The target is a ribbon-helix-helix domain-containing protein from Pseudomonadota.

Target sequence: MCELFIKADAAQWQSRTHSLRIDGVATSIRIENHFWDTLAEIGARDGMTVAQLITRLWHEAMDADHDLGNFTSFLRVCCARYHALIAAGDVSADLHMPIAGHPAQEILAREQQRRGLRVN

Starting nanobody, numbered sequentially: EVQLVESGGGLVQPGGSLTLSCAASGFTFSLNNMAWYRQAPGKKRELVAGISHLGRISYMDSVKGRFTISRDNAKNSVYLQMNSLRAEDTAVYYCAALEVTFDTRRRYWGQGTLVTVSS

Here is the predicted structure of the unmutated complex.
């Protein structure tokens, strides 16, 4: 078990910083390369650069009244959920099928069922 | 300068096999999504198989189980193993690369290699 995690390419958890302007405000994001790579795959599917994807996620999170003070955590969770939803068969593994075309409410319901949110 | 050079096309009988190769240069290969497309005469170009820079693989339905895409980042190459070939697989096959970075989204195409499946 340990070899599977320890001998992975260390570049994956090296952090990198990218900066962009969202609504005229300079925003700097530092996350691990694993997540930059995942955002690039998502962007490729939906016809966006990573900067464009992040800007869209920012606006959608604002519209949903999410706490943007922890936006890097939000991005990491989005990346983790992306891989998990593909593994579960809820999101197509077909790289030509955009994420945006998926039936979000049905997928969210199945995800909630799988998480089995039980205390204890 | 970005170059994608396909090879391995040819004439084969139905049920036969071919391996297509695509050699890439002029960009960071390991950061690019790679794909094979095909175009038959009078038809639109269609995606056959794709492999992301993370290794995620997808296939069009009609080739699943018969075609296998793979990549070798050390050799800057992507391959398409085509088994159980059918007349409907006759087309020019194109290697494609899609580069997505923080600021850029760019697609590159090869010149194509002809595959003819003829009884």
């Amino acid at each position: 078990m340990c070899e599977l995690f320890i001998k992975a390419d260390a570049a994956q958890w090296q952090s990198r910083t990218h900066s962009l302007r969202i609504d005229g405000v300079a925003t700097s994001i530092r996350i691990e390369n694993h997540f930059w790579d995942t955002l690039a795959e998502i962007g490729a599917r939906d016809g966006m650069t990573v900067a464009q994807l992040i800007t869209r996620l920012w606006h959608e999170a604002m519209d949903a009244d999410h706490d943007l003070g922890n936006f890097t955590s939000f991005l990491r969770v989005c990346c983790a959920r992306y891989h998990a939803l593909i593994a579960a068969g809820d999101v197509s593994a077909d790289l030509h099928m955009p994420i945006a075309g998926h039936p979000a409410q049905e997928i969210l319901a199945r995800e909630q069922q799988r998480r089995g949110l039980r205390v204890n | 300068e970005v170059q994608l050079v396909e090879s391995g096309g040819g004439l084969v009988q139905p049920g036969g096999s071919l391996t297509l190769s695509c050699a890439a240069s002029g960009f960071t290969f390991s950061l690019n999504n790679m794909a094979w497309y095909r175009q038959a005469p009078g038809k639109k170009r269609e995606l056959v198989a794709g492999i992301s820079h993370l290794g995620r693989i997808s296939y069009m339905d009609s080739v699943k189980g018969r075609f296998t895409i793979s990549r070798d980042n050390a050799k800057n190459s992507v391959y398409l193993q085509m088994n159980s070939l059918r007349a409907e697989d006759t087309a020019v096959y194109y290697c494609a690369a899609l580069e997505v970075t923080f600021d850029t989204r760019r697609r590159y195409w090869g010149q194509g290699t002809l595959v003819t499946v003829s009884s």

All structures and effects of sequence changes are predicted by computation, not measured.

## Variant 1

I57V shortens a CDR2 residue that grazes target A93. R105S removes a CDR3 arginine that hydrogen-bonds to the target's A44 backbone and lies against G47 and M48. Once both replacements are made, the predicted interaction is severely undermined, and the starting sequence remains the working design. No reliable pose emerges, but losing the arginine's contacts is the likelier cause.

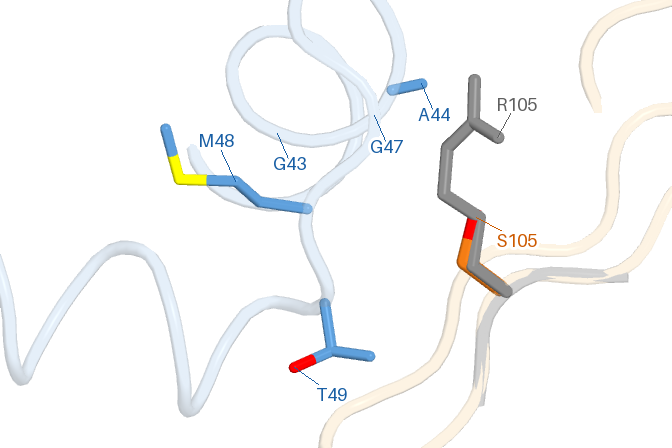
R105S near target A44, G47 and M48, with the old side chain gray, the new one orange and target residues blue. Each close-up shows one of several predicted models, with close polar atoms joined by dashes; the text follows the consensus of the predictions, so the two can differ.

## Variant 2

H53N and S58Y alter CDR2, where the histidine meets target D37, A40 and E41 and the serine meets D94. F102A removes a CDR3 ring nestled among target H18, S19, L20, W36, V50 and A51. The combination is predicted to weaken binding greatly and is discarded. Its placement is uncertain, though alanine would probably leave that largely hydrophobic pocket empty.

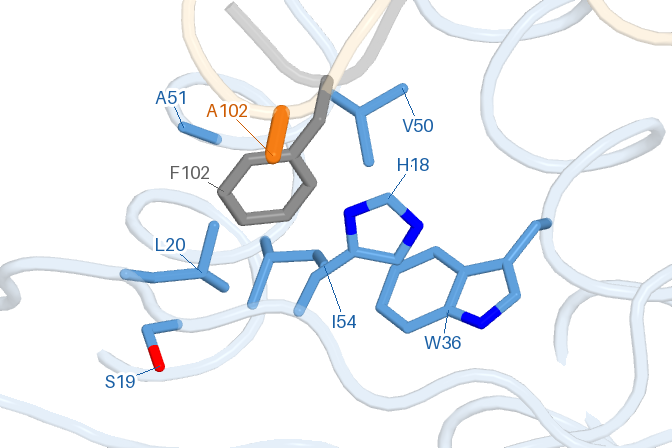
F102A among target H18, L20, W36 and V50.

## Variant 3

I57V and T104R change residues that skim target A93 and T49, respectively, while R105D reverses the charge beside target A44. Binding is expected to decrease sharply relative to the working design, which is kept. No dependable contacts are available, but an aspartate side chain cannot donate arginine's hydrogen bond, which may contribute.

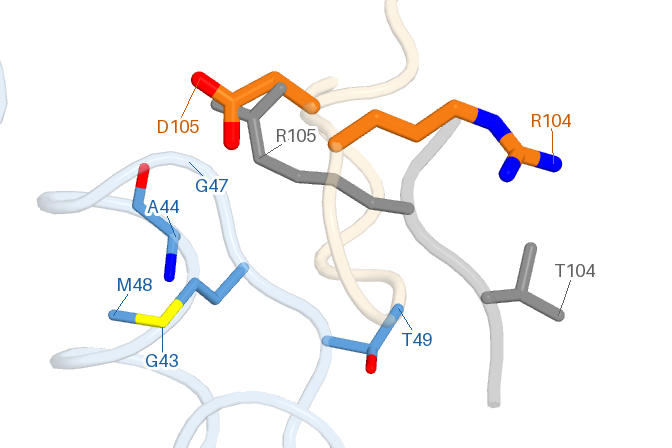
R105D and T104R overlaid on the earlier pose, near target A44, M48 and T49.

## Variant 4

R56I removes a CDR2 salt bridge to target E41 and a hydrogen bond to H83, and R105I replaces the arginine against target G47 and M48. Given these replacements, the model expects diminished binding, and neither is retained. The geometry is unresolved; isoleucine plausibly offers some packing without either arginine's polar bonds.

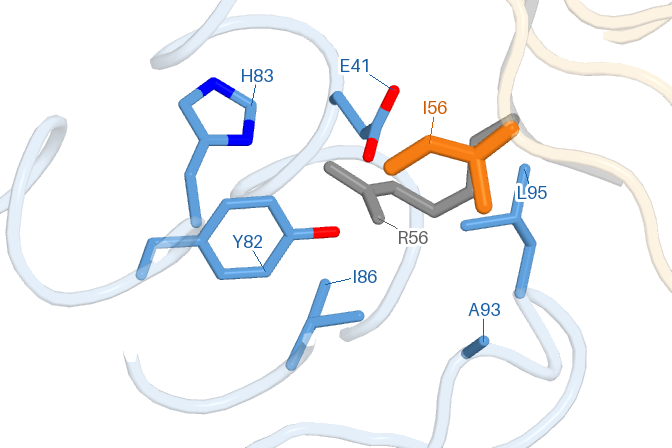
R56I beside target E41, H83, I86 and L95.

## Variant 5

L54Y enlarges a CDR2 residue resting on target D37 and E41, and T101L enlarges a CDR3 residue bonded backbone to backbone with target V50. With this pair, predicted affinity falls steeply, so the working design stands. Crowding is possible at either site, but there is no trustworthy pose to confirm it.

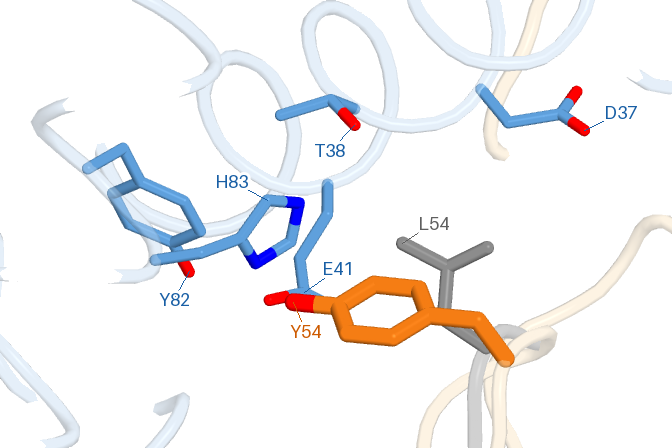
L54Y overlaid on the earlier pose, near target D37, T38 and E41.

## Variant 6

H53N replaces the histidine bonded to the target's D37 backbone, I57Y adds bulk near target A93, and F102H changes the ring against target L20 and W36. We would expect much weaker binding than the working design's, and the variant is dropped. The model cannot place it reliably, but polar histidine may suit the pocket poorly.

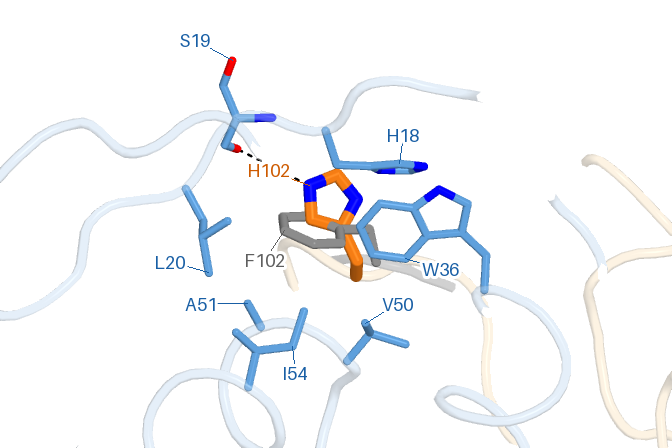
F102H among target H18, L20, W36 and V50.

## Variant 7

S58A removes a hydroxyl beside target D94, and R105K exchanges the basic group bonded to target A44. Once these replacements are made, the modelled interaction is weakened, and both are set aside. Contacts are uncertain. Lysine and isoleucine at binder position 105 accompany smaller losses than serine and aspartate, hinting that hydrocarbon packing helps, although partner replacements confound the comparison.

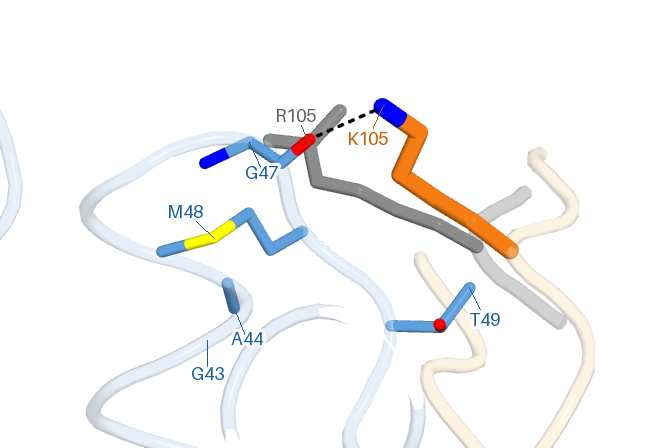
R105K near target A44, G47 and M48.

## Variant 8

S58D puts an acid where serine meets target D94, and F102L replaces the ring against target W36 and V50. The pair is predicted to weaken binding substantially and is not adopted. No convincing pose results; leucine, though hydrophobic, may lack the broad, flat surface this pocket accommodates.

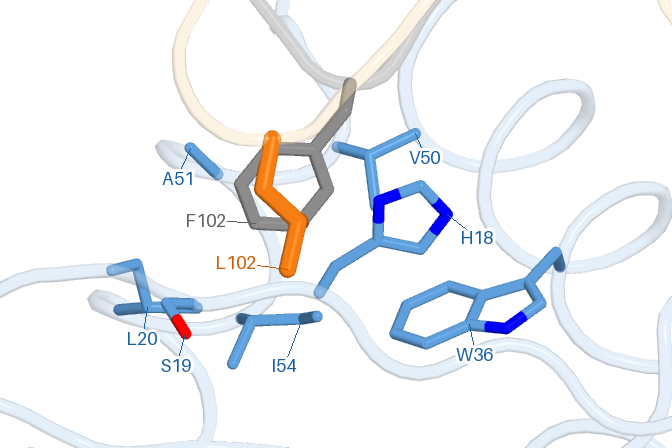
F102L among target L20, W36, V50 and A51.

## Variant 9

T101Q and F102L change adjacent CDR3 residues whose backbones both bond to target V50. Binding is expected to drop far below that of the working design, which stays. The arrangement is unresolved, but the recurrence of F102L casts further suspicion on losing the ring.

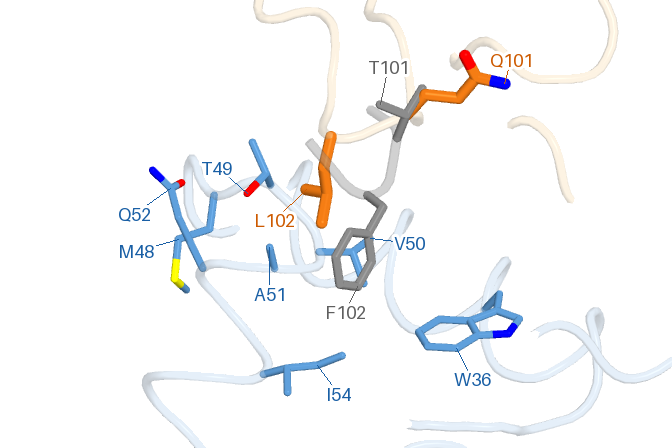
F102L and T101Q overlaid on the earlier pose, near target W36, T49 and V50.

## Variant 10

S52L removes a CDR2 hydroxyl bonded to target E41, V100T adds a hydroxyl in CDR3 against target A40 and A44, and F102I replaces the pocket-filling ring. Given all three, the model expects greatly diminished binding, and none is kept. Each plausibly spoils a chemical match, but no reliable structure shows which matters.

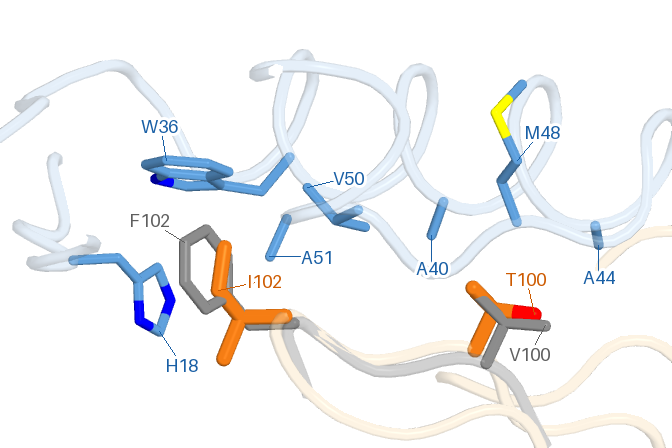
F102I and V100T near target W36, A40, A44 and V50.

## Variant 11

S52Y, I57P and S58G alter CDR2 residues that meet target E41, A93 and D94, respectively. With these replacements, computed affinity falls sharply, leaving the working design unchanged. Placement is again uncertain. Tyrosine may be too large for serine's site, while proline and glycine could disturb the backbone.

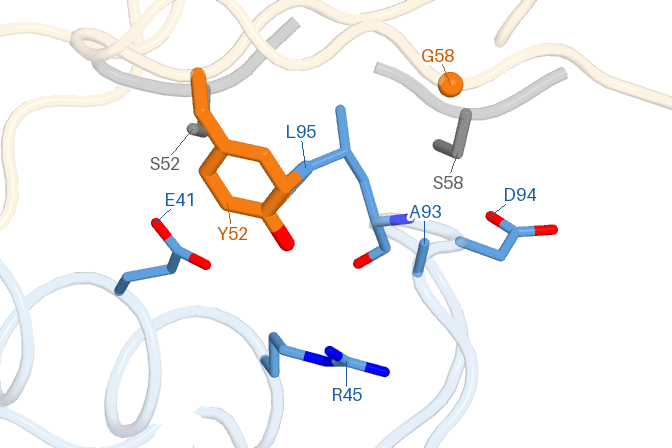
S52Y and S58G near target E41, D94 and L95.

## Variant 12

R56Y replaces the arginine that bonds to target E41 and H83 and contacts I86 and L95. S58D replaces the serine beside target D94. We would expect stronger binding, and this variant becomes the working design.

Binder Y56 gives up the salt bridge but keeps a hydrogen bond to target H83 and lies against E41, H83 and I86. Binder D58 hydrogen-bonds to target H96 and the L95 backbone, while binder H53 loses contact with target A40. Ring packing and the new bonds apparently outweigh these losses and the like charge of target D94, though neither replacement can be credited alone. The result also points to F102L as the main liability in variant 8.

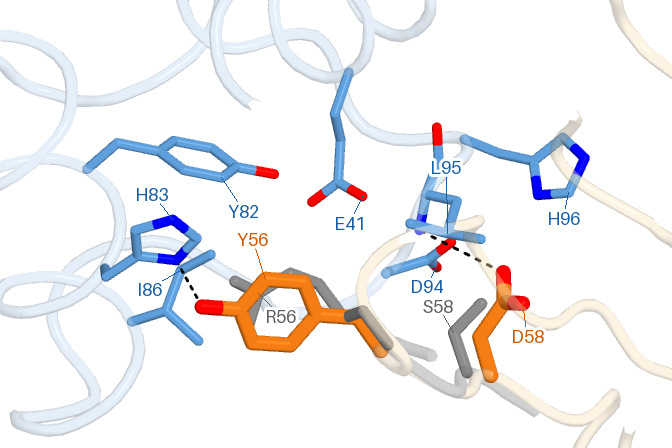
R56Y and S58D with target E41, H83, I86, D94, L95 and H96.

## Variant 13

H53L replaces the histidine that touches target E41 and bonds to the D37 backbone. In CDR3, T104S trims a residue grazing target T49, and R107E reverses a charge with no lasting target contact. Once these are made, the predicted interaction is strengthened, and all three carry forward.

Binder L53 touches target D37 and E41 without the hydrogen bond, while binder S104 and E107 remain peripheral. Binder L54 gains contact with target D37 and a backbone hydrogen bond to E41, and binder N33 reaches target L95. However, binder Y56 loses target E41, and binder D58 loses target L95. These mixed shifts do not clearly explain the gain.

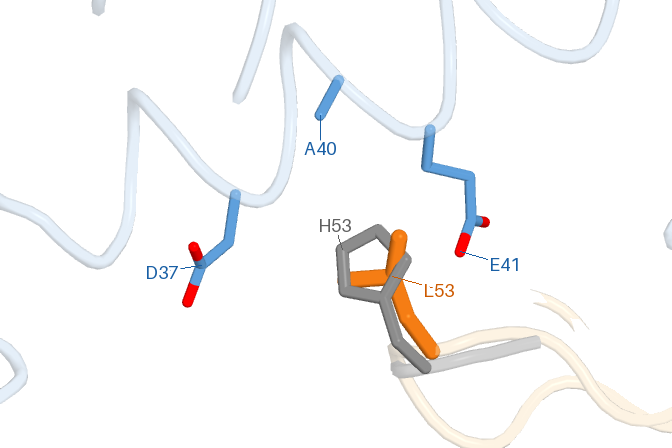
H53L beside target D37, A40 and E41.

## Variant 14

L31I changes a CDR1 residue brushing target D37, and T101S removes a methyl group from the residue backbone-bonded to target V50. The pair is predicted to strengthen binding and joins the working design.

Binder S101 keeps that bond, and I31 makes no persistent contact. Binder Y56 and D58 recover their contacts with target E41 and L95, respectively. Meanwhile, target L95 loses binder N33, and target E41 loses binder L53 and the L54 backbone bond. The loops may settle more comfortably, but the cause is unclear.

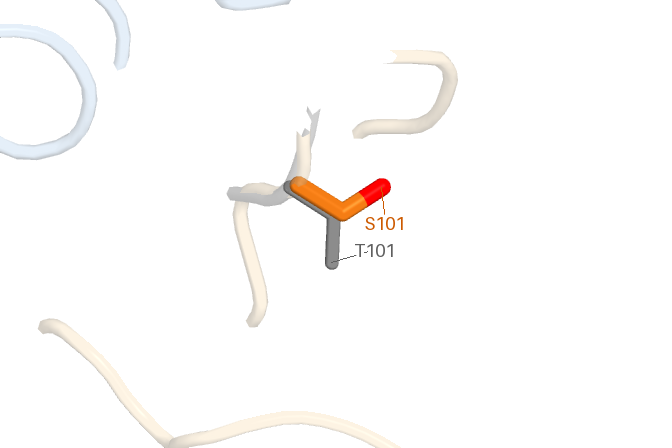
T101S, with no target residue close enough to be drawn.

## Variant 15

N32W enlarges a CDR1 residue lightly touching target A40 and E41, and V100L lengthens the side chain against target A40 and A44. Binding is expected to decrease greatly relative to the working design, which is retained.

Binder W32 finds no steady partner, while L100 still meets both alanines. Binder S101 and D58 lose their hydrogen bonds to target V50 and H96, respectively, and binder F102 loses target S19. The added bulk may push CDR3 out of position.

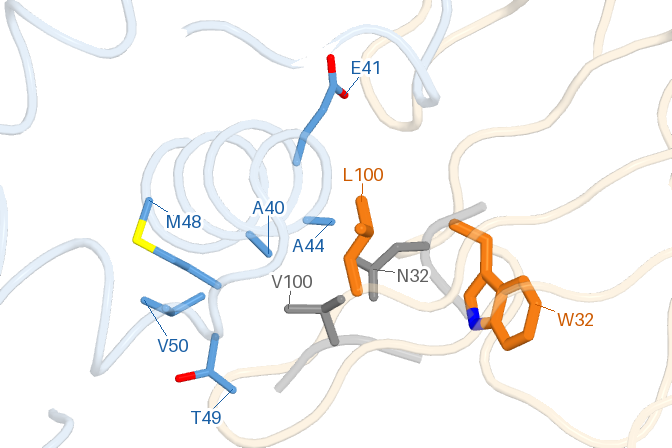
V100L and N32W near target A40, E41, A44 and V50.

## Variant 16

I51P changes a CDR2 residue in marginal contact with target L95, and R105G removes the side chain meeting target A44, G47 and M48. Given both, the model expects severely diminished binding, and the variant is discarded. No dependable pose emerges; proline may distort CDR2, compounding the loss of the arginine.

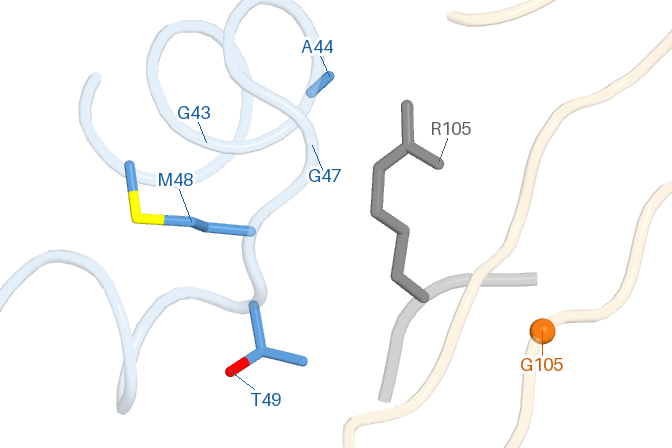
R105G overlaid on the earlier pose, near target A44, G47 and M48.

## Variant 17

N33E puts an acid at a CDR1 position skimming target A44 and L95, and V100F replaces the valine against target A40 and A44. With this pair, predicted affinity falls steeply, and neither is kept.

Binder E33 contacts target L95 and hydrogen-bonds to H96, and binder F102 reaches target I54. Yet binder F100 retains only target A40, and binder D58 and L98 lose packing against target L95 and A44, respectively. The bond from binder S101 to target V50 disappears again, suggesting that a larger residue 100 disrupts this backbone pairing.

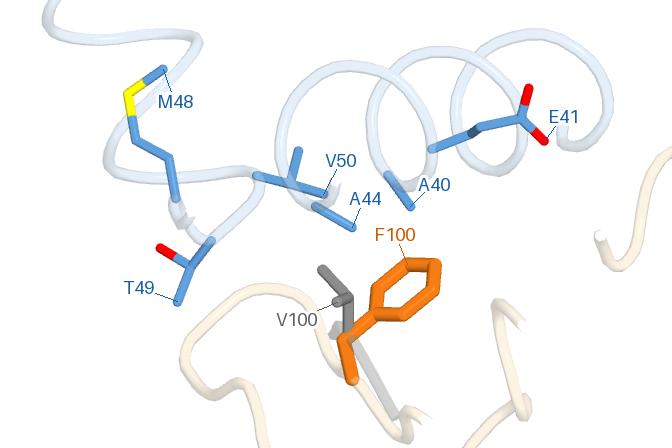
V100F near target A40, A44 and V50.

## Resulting design

Variant 14 is the best overall, carrying L31I, H53L, R56Y, S58D, T101S, T104S and R107E. It is predicted to bind far better than the starting nanobody, with moderate confidence in the modelled interface.

Final sequence: EVQLVESGGGLVQPGGSLTLSCAASGFTFSINNMAWYRQAPGKKRELVAGISLLGYIDYMDSVKGRFTISRDNAKNSVYLQMNSLRAEDTAVYYCAALEVSFDSRREYWGQGTLVTVSS

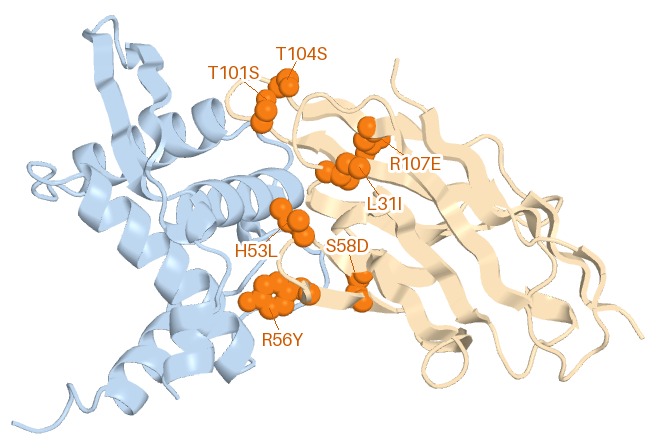
The final complex, with the target pale blue, the binder pale orange and side chains that differ from the start as orange spheres.

In CDR3, the predictions favor phenylalanine at 102 for the pocket around target L20 and W36, and a small residue at 101 whose backbone pairs with target V50. They also favor compact valine at 100 against target A40 and A44, flanked by binder L98, and arginine at 105 to reach the target's A44 backbone.

In CDR2, they favor serine at 52 bonding to target E41, leucines at 53 and 54 near target D37, tyrosine at 56 against target Y82, H83 and I86, and aspartate at 58 bonding to the target's L95 backbone and H96. Binder framework residues Y37 and L47 also engage that histidine.

The predictions disfavor replacing binder F102 or R105, enlarging positions 52, 54 or 100, and putting proline in CDR2. Because every variant combines replacements, each single-position preference remains an inference.